The target is the biotin carboxyl carrier protein subunit of acetyl-CoA carboxylase from Burkholderiales.

Target sequence: MTKQITAPMAGTMWKVLVQEGERFAAGQSLAILESMKMEIPIESEVDGTVDKIMAPEGTVVDEGSVVLTWF

Starting minibinder sequence: SNIDIPKAERMLREAERILNEAEGDPSIDPDLVEELEQGYKLLKYLIKKAKRMVKKGGAKKSEIEEIQRKLQEIISKLKEIIRKIMQ

Computed backbone of the complex, before any changes:
């Protein structure tokens, strides 16, 4: 059963810092969103493993857009 | 250094007030309203992160300084957007 990391606001996906199958820890930056010309890290609050990258670098996202799935 | 959450919250409330007043006002540049709304959401997100950081404790000095810089930057951007709307 997979879970989602979503974008907290509108912007452009500037960097994706993890790849599919990669383990990550609570507090780890998973991606960097560009919003208002500022770089906003999207950080995990839990440990997990990346399932799929849904919003690769260059993707325009809105609040709630799925960035990646994880388990 | 302390993160000035009360200042950030005051800016958040001012931005919300201006957004509510600007809603449906055709004389206000819609691009400015959209920009203010995006900045409002960013500020709200950063305040949430800052509050969690303070509540959790044990944050590194560099992490505290980074959130302070981002808060200061977004507050400055919001003031400029509001200034343009209110002129």
């Amino acid at each position: 059963m997979t879970k989602q990391i979503t974008a907290p606001m509108a912007g452009t996906m500037w960097k994706v810092l993890v790849q599919e199958g990669e383990r990550f820890a609570a507090g780890q930056s998973l991606a960097i969103l560009e919003s208002m010309k500022m770089e906003i890290p999207i950080e995990s609050e839990v440990d997990g493993t990346v399932d799929k990258i849904m919003a690769p670098e260059g993707t325009v996202v809105d609040e709630g857009s799925v960035v990646l799935t994880w388990f | 250094s302390n993160i000035d959450i009360p200042k950030a919250e005051r800016m958040l409330r001012e931005a919300e007030r201006i957004l509510n007043e600007a809603e449906g006002d055709p004389s206000i540049d819609p691009d400015l309203v959209e920009e203010l709304e995006q900045g409002y959401k960013l500020l709200k997100y950063l305040i949430k992160k800052a509050k969690r950081m303070v509540k959790k404790g044990g944050a590194k000095k560099s992490e505290i300084e980074e959130i302070q810089r981002k808060l200061q930057e977004i507050i400055s951007k919001l003031k400029e957007i509001i200034r343009k709307i209110m002129q």

Every structure and binding outcome here is a computational prediction, not a laboratory measurement.

## Candidate 1: position 41

Does p.Lys41His help or harm the binder's binding?

Prediction: Neither, really, so the starting design remains the running best. Binder Lys41 forms a salt bridge with target Glu63, which histidine hardly reaches. Binder Gln38 also loses its hydrogen bonds to the target's Ser35 and Ala10 backbone. These polar links appear dispensable here.

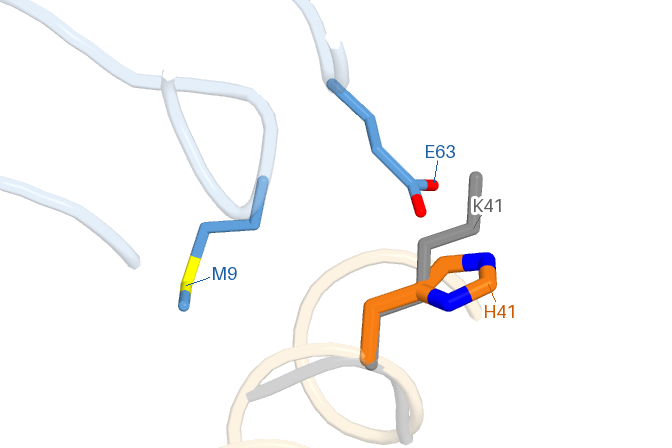
Replacement p.Lys41His near target Met9 and Glu63, with the old side chain gray, the new one orange and target residues blue. These views use one predicted model apiece and draw its polar contacts as dashes; the discussion ignores those that don't recur across predictions.

## Candidate 2: position 42

Could p.Leu42Trp give the binder a tighter hold?

Prediction: No, a far looser hold. Binder Leu42 nestles against target Met9, Met36 and Ile40. With tryptophan, the complex cannot be modelled reliably. Both side chains are hydrophobic, so the bulky ring probably does not fit.

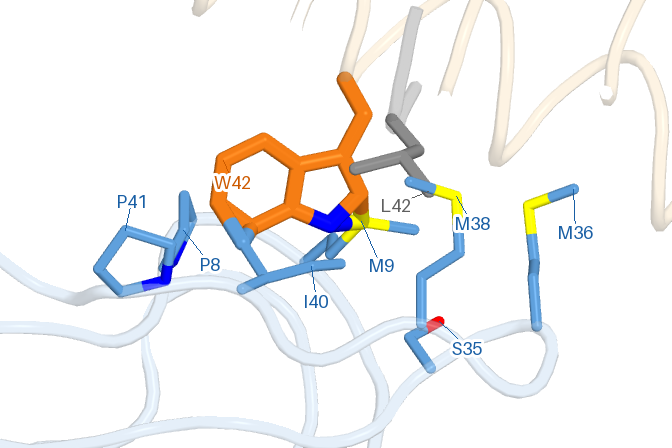
Replacement p.Leu42Trp among target Met9, Met36, Met38 and Ile40.

## Candidate 3: position 70

Which binds more tightly, the p.Lys70Leu variant or the running best?

Prediction: The variant, which becomes the running best. Leucine keeps lysine's packing against target Met38 but gives up a hydrogen bond to the backbone of target Glu39. Binder Leu42 and Arg52 gain packing against target Met38 and Glu45, respectively. A nonpolar side chain plausibly suits the neighboring methionine better than a charged one.

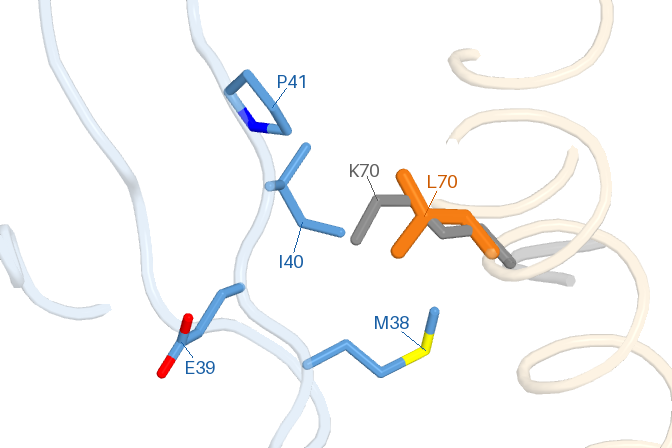
Replacement p.Lys70Leu beside target Met38 and Glu39.

## Candidate 4: position 35

Is binding increased, decreased or unchanged by p.Glu35Lys?

Prediction: Unchanged, and the replacement is dropped. Glutamate and lysine both merely graze target Met36, which may be why reversing the charge matters so little.

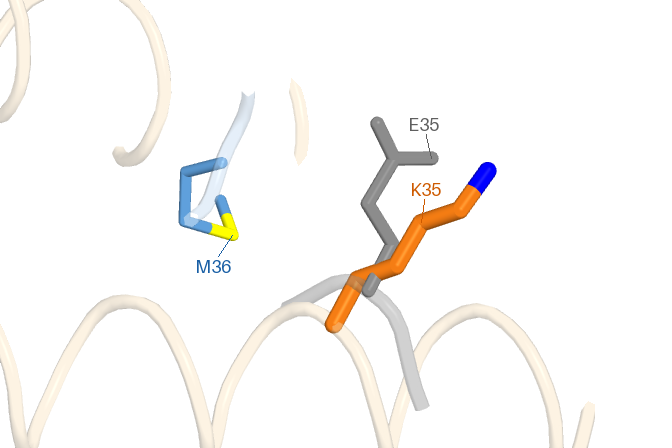
Replacement p.Glu35Lys near target Met36.

## Candidate 5: positions 35 and 73

Would a variant with p.Glu35Asp and p.Glu73Leu bind more tightly or more loosely than the running best?

Prediction: More loosely. Binder position 35 still only brushes target Met36, and leucine at 73 rests against target Met38 as glutamate does. These contacts do not explain the loss.

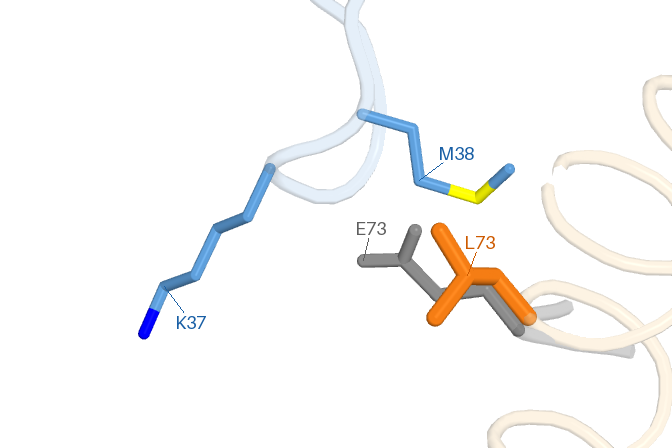
Replacement p.Glu73Leu beside target Lys37 and Met38.

## Candidate 6: positions 42 and 63

Do p.Leu42Lys and p.Glu63Gln together help or harm binding?

Prediction: They harm it greatly. Binder Leu42 sits among target Met9, Met36, Met38 and Ile40, while binder Glu63 just skims target Gly27. The variant has no dependable bound structure. Burying a charge at 42 is the likelier cause, though neither replacement is tested alone.

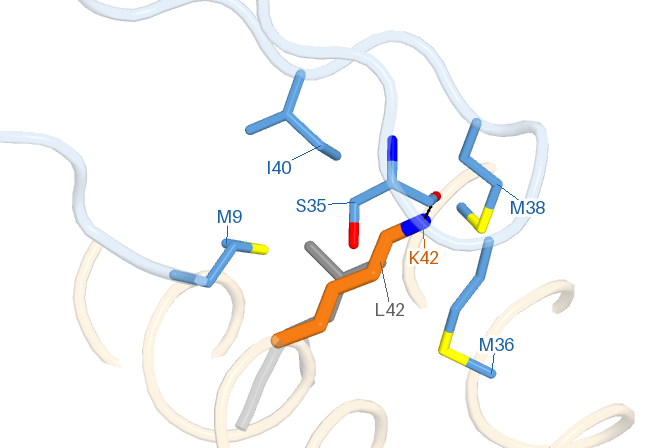
Replacement p.Leu42Lys among target Met9, Met36, Met38 and Ile40.

## Candidate 7: positions 38 and 74

Could p.Gln38Tyr with p.Ile74Trp tighten the hold?

Prediction: No, it becomes much looser. Binder Gln38 hydrogen-bonds to target Ser35 and lies against target Met36, while binder Ile74 meets target Met38. With both aromatic replacements, the binder's placement is uncertain. Either ring could be crowding the interface.

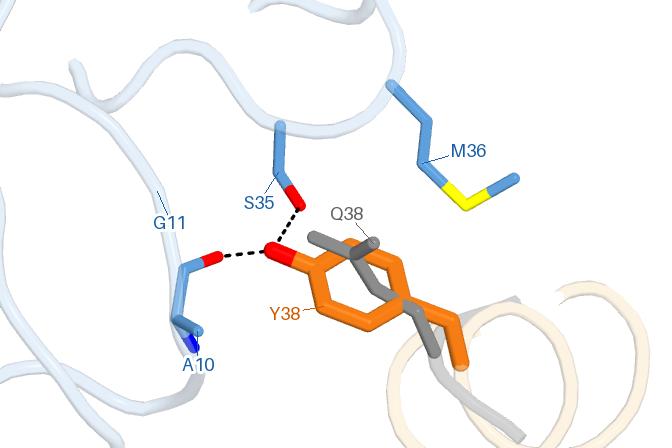
Replacement p.Gln38Tyr near target Ala10, Ser35 and Met36.

## Candidate 8: position 39

Between the p.Gly39Met variant and the running best, which binds more tightly?

Prediction: The running best, by a wide margin. Binder Gly39 scarcely meets target Met36, whereas methionine presses against it. Added contact is not always useful: glycine, having no side chain, may leave room that the target needs.

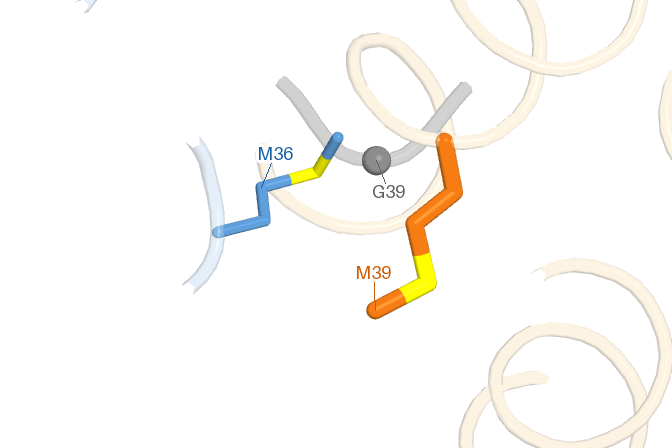
Replacement p.Gly39Met beside target Met36.

## Candidate 9: position 65

Does p.Glu65Arg leave binding increased, decreased or unchanged?

Prediction: Unchanged, so the binder keeps Glu65. Neither side chain makes lasting contact with the target, which probably explains the indifference to charge.

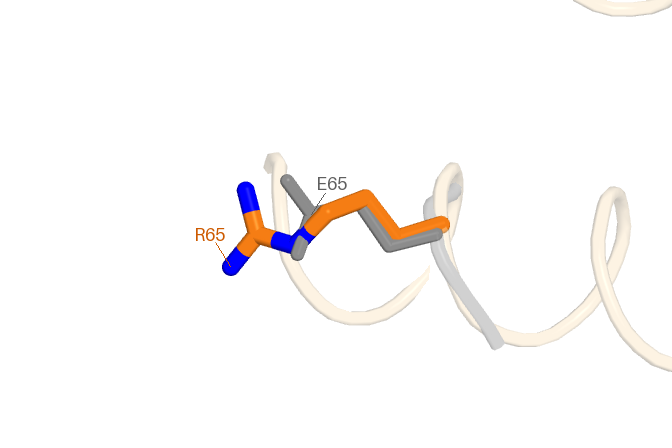
Replacement p.Glu65Arg, with no target residue close enough to draw.

## Candidate 10: positions 35 and 86

Would p.Glu35Asp plus p.Met86Leu make binding tighter or looser?

Prediction: Neither; the variant binds about as well and is set aside. Binder position 35 still grazes target Met36, and position 86 has no consistent target contact before or after. Aspartate's apparent harmlessness here suggests, without proving, that p.Glu73Leu causes the loss in candidate 5.

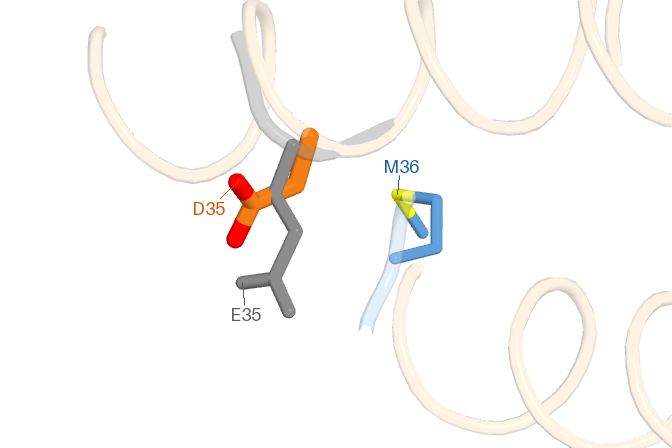
Replacement p.Glu35Asp near target Met36.

## Candidate 11: positions 54 and 70

Does pairing p.Val54Met with p.Leu70Tyr help or harm binding?

Prediction: It harms binding severely. Neither residue at binder position 54 steadily engages the target. At 70, tyrosine trades leucine's contact with target Met38 for one with target Pro41. Leaving the methionine may be costly, although an effect from position 54 cannot be excluded.

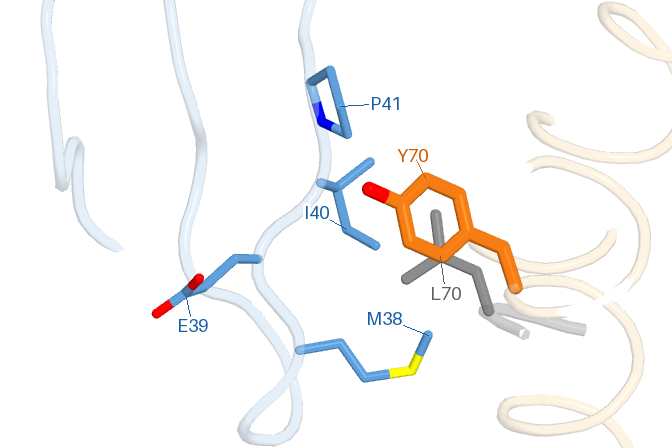
Replacement p.Leu70Tyr near target Met38 and Pro41.

## Candidate 12: position 74

Could p.Ile74Pro give the binder a firmer grip?

Prediction: No, a far weaker one. Proline retains isoleucine's contact with target Met38, but binder Lys77 loses its own contact with that residue. Proline lacks the backbone hydrogen that helps hold a helix together, so it probably distorts the binder's third helix.

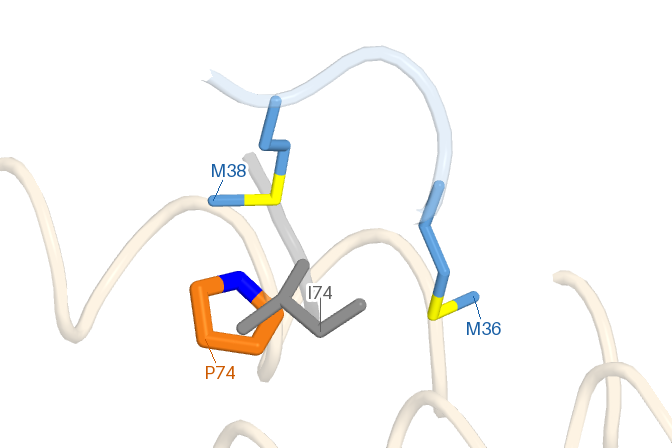
Replacement p.Ile74Pro beside target Met36 and Met38.

## Candidate 13: positions 52 and 66

Which binds more tightly, the running best or a variant with p.Arg52His and p.Glu66Ile?

Prediction: Neither; they look equivalent, and the running best stays. Binder Arg52 lies against target Glu45 and forms a salt bridge with it, while histidine makes only glancing contact. Either residue at binder position 66 just brushes target Pro41. This salt bridge, too, seems expendable.

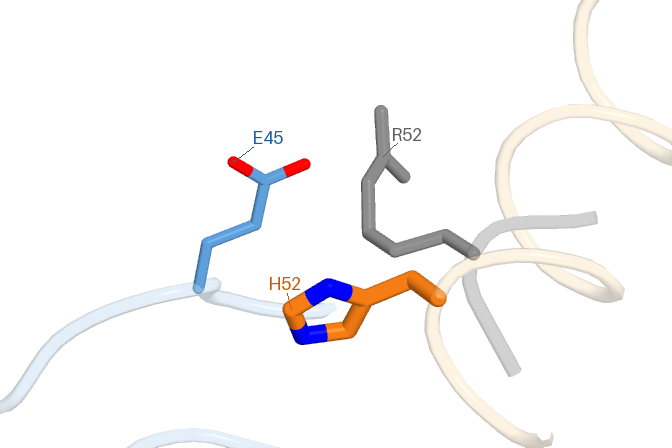
Replacement p.Arg52His near target Glu45.

## Candidate 14: position 63

Is binding increased, decreased or unchanged with p.Glu63Pro?

Prediction: Unchanged, and proline is not kept. Binder Glu63's faint contact with target Gly27 disappears, as does binder Arg52's packing against target Glu45. Proline may be tolerated because this position lies near the start of the third helix, where it is less disruptive.

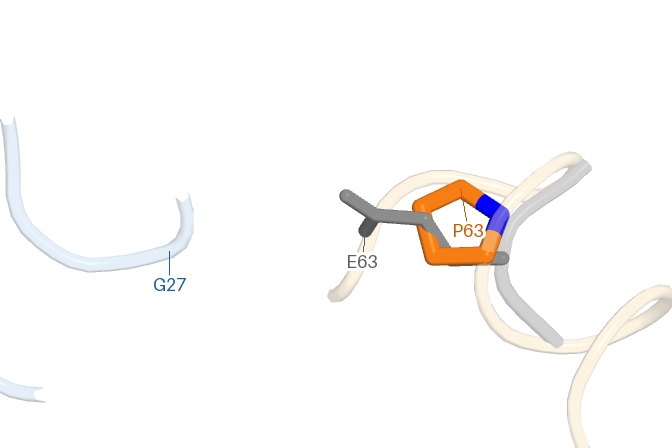
Replacement p.Glu63Pro near target Gly27.

## Candidate 15: positions 48 and 63

Would a variant with p.Lys48Arg and p.Glu63Lys bind more tightly or more loosely than the running best?

Prediction: More tightly, and both replacements carry forward. Where binder Glu63 only skims target Gly27, lysine forms a hydrogen bond with target Ser29 and a salt bridge with target Glu43. Binder position 48 shows no stable target contact in either design. The new charge pairing plausibly drives the gain, even though binder Glu66 now sits near the like-charged target Glu43, but the two replacements are not tested separately.

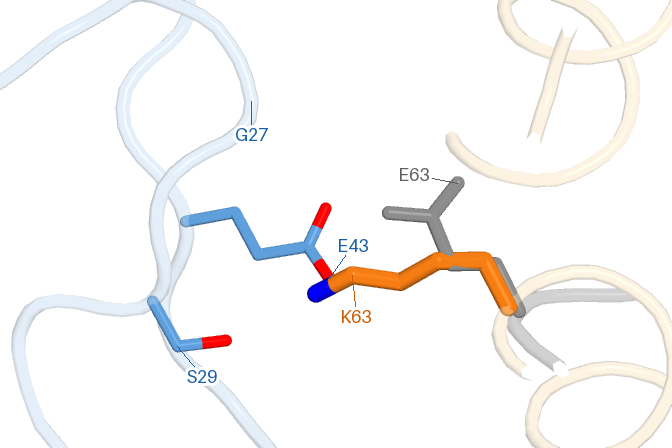
Replacement p.Glu63Lys with target Gly27, Ser29 and Glu43.

## Candidate 16: positions 38 and 42

Do p.Gln38Val and p.Leu42Ile help or harm binding?

Prediction: They help, and both join the running best. Valine keeps glutamine's packing against target Met36 but sheds its hydrogen bonds to target Ala10 and Ser35. Isoleucine, like leucine, meets target Met9 and Met36, but exchanges target Met38 and Ile40 for Ser35.

Elsewhere, binder Ile74 and Lys77 gain contact with target Met36, and binder Tyr45 gains a hydrogen bond to the backbone of target Glu43. Binder Lys63 loses its bond to target Ser29. Together, the two branched side chains may seat the helices more snugly around target Met36.

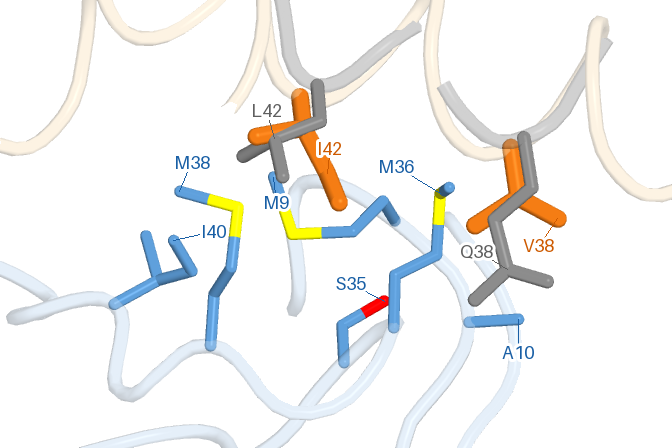
Replacements p.Leu42Ile and p.Gln38Val among target Met9, Ser35, Met36 and Met38.

## Candidate 17: position 77

Could p.Lys77Glu strengthen the binder's hold?

Prediction: No, the hold loosens. Binder Lys77 lies along target Met36 and Met38, while glutamate manages only a light touch on Met36. Lysine's long hydrocarbon stem probably supplies packing that the shorter, acidic side chain cannot.

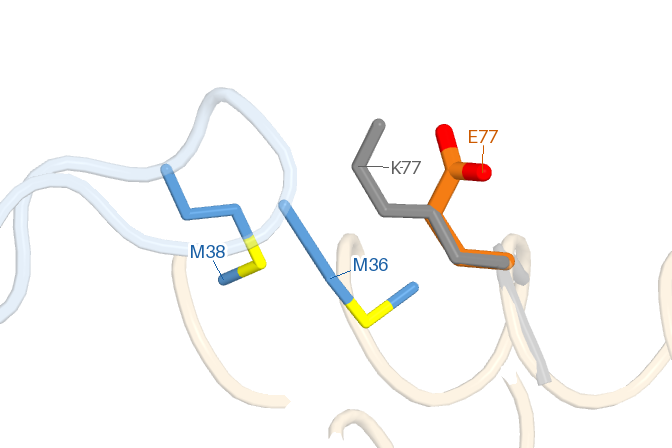
Replacement p.Lys77Glu beside target Met36 and Met38.

## Candidate 18: positions 42 and 74

Which holds the target more tightly, a variant with p.Ile42Val and p.Ile74Lys or the running best?

Prediction: The running best, by far. Binder Ile42 contacts target Met9, Ser35 and Met36, and binder Ile74 contacts target Met36 and Met38. No trustworthy bound arrangement emerges for the variant. Valine may leave a gap, lysine may bring charge into a hydrophobic patch, or both.

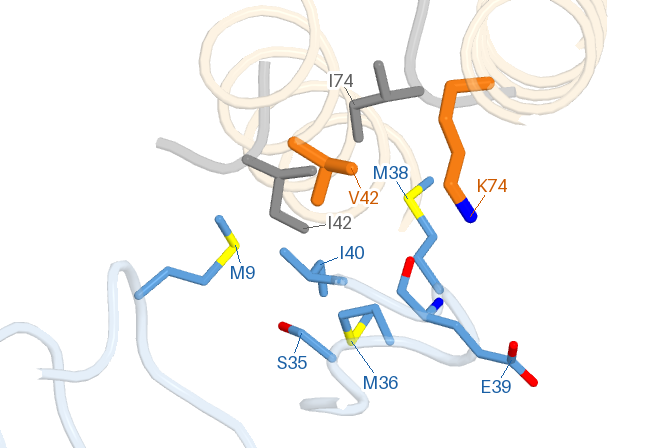
Replacements p.Ile42Val and p.Ile74Lys among target Met9, Ser35, Met36 and Met38.

## Candidate 19: positions 42 and 73

Is binding increased, decreased or unchanged by p.Ile42Gln with p.Glu73Arg?

Prediction: Sharply decreased. Glutamine keeps isoleucine's contact with target Met9, swaps target Met36 for Met38, and hydrogen-bonds to target Ser35. Arginine preserves glutamate's packing against target Met38 and adds a salt bridge to target Glu39. Among other shifts, binder Ile74 also loses target Met36. The new polar links may not repay the lost hydrophobic packing, though neither replacement can be blamed alone.

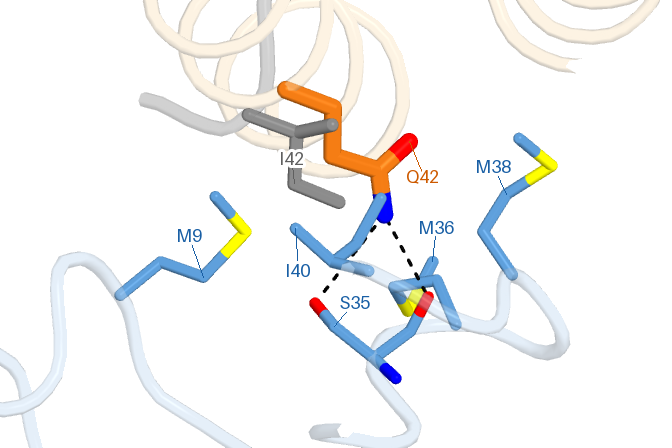
Replacement p.Ile42Gln among target Met9, Ser35, Met36 and Met38.

## The resulting design

The overall best is candidate 16, predicted to bind far better than the starting design. It carries p.Gln38Val, p.Leu42Ile, p.Lys48Arg, p.Glu63Lys and p.Lys70Leu.

Final sequence: SNIDIPKAERMLREAERILNEAEGDPSIDPDLVEELEVGYKILKYLIRKAKRMVKKGGAKKSKIEEIQRLLQEIISKLKEIIRKIMQ

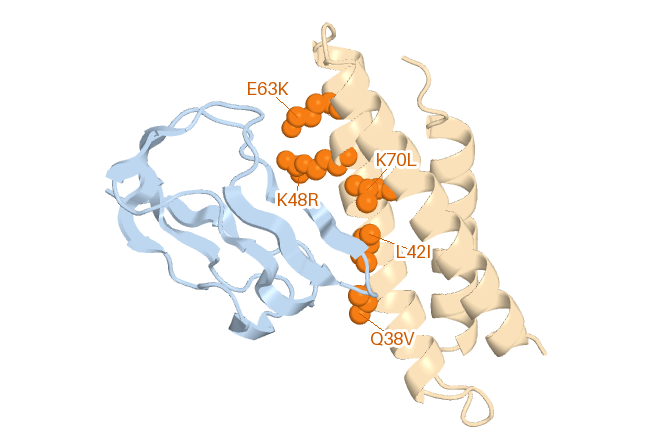
The final complex, with the target pale blue, the binder pale orange and side chains that differ from the start as orange spheres.

## What this target wants

The predictions favor closely fitted, nonpolar packing around target Met9, Met36 and Met38. On the binder, that means isoleucine or leucine at 42, ideally Ile42 paired with Val38, along with Leu70, Ile74 and the long stem of Lys77. They also favor keeping Gly39 and probably Glu73. Binder Tyr45, never varied, lies against target Pro8, Met9, Ile40 and Ile42 and hydrogen-bonds to the target backbone at Pro41 and Glu43.

Around this core, the final model pairs positive binder residues with acidic target ones: binder Lys49 and Lys63 with target Glu43, binder Arg48 and Arg52 with target Glu45, and binder Lys41 with target Glu63. The binder's Lys63 and Arg48 are favored as a pair, while its salt bridges from 41 and 52 appear optional. Binder positions 35 and 65 tolerate charge reversal.

The predictions argue against tryptophan at binder position 42, methionine at 39, proline at 74 and glutamate at 77. Less certainly, because the evidence comes from paired replacements, they disfavor aromatic rings at 38, 70 and 74, lysine at 42 or 74, and valine or glutamine at 42.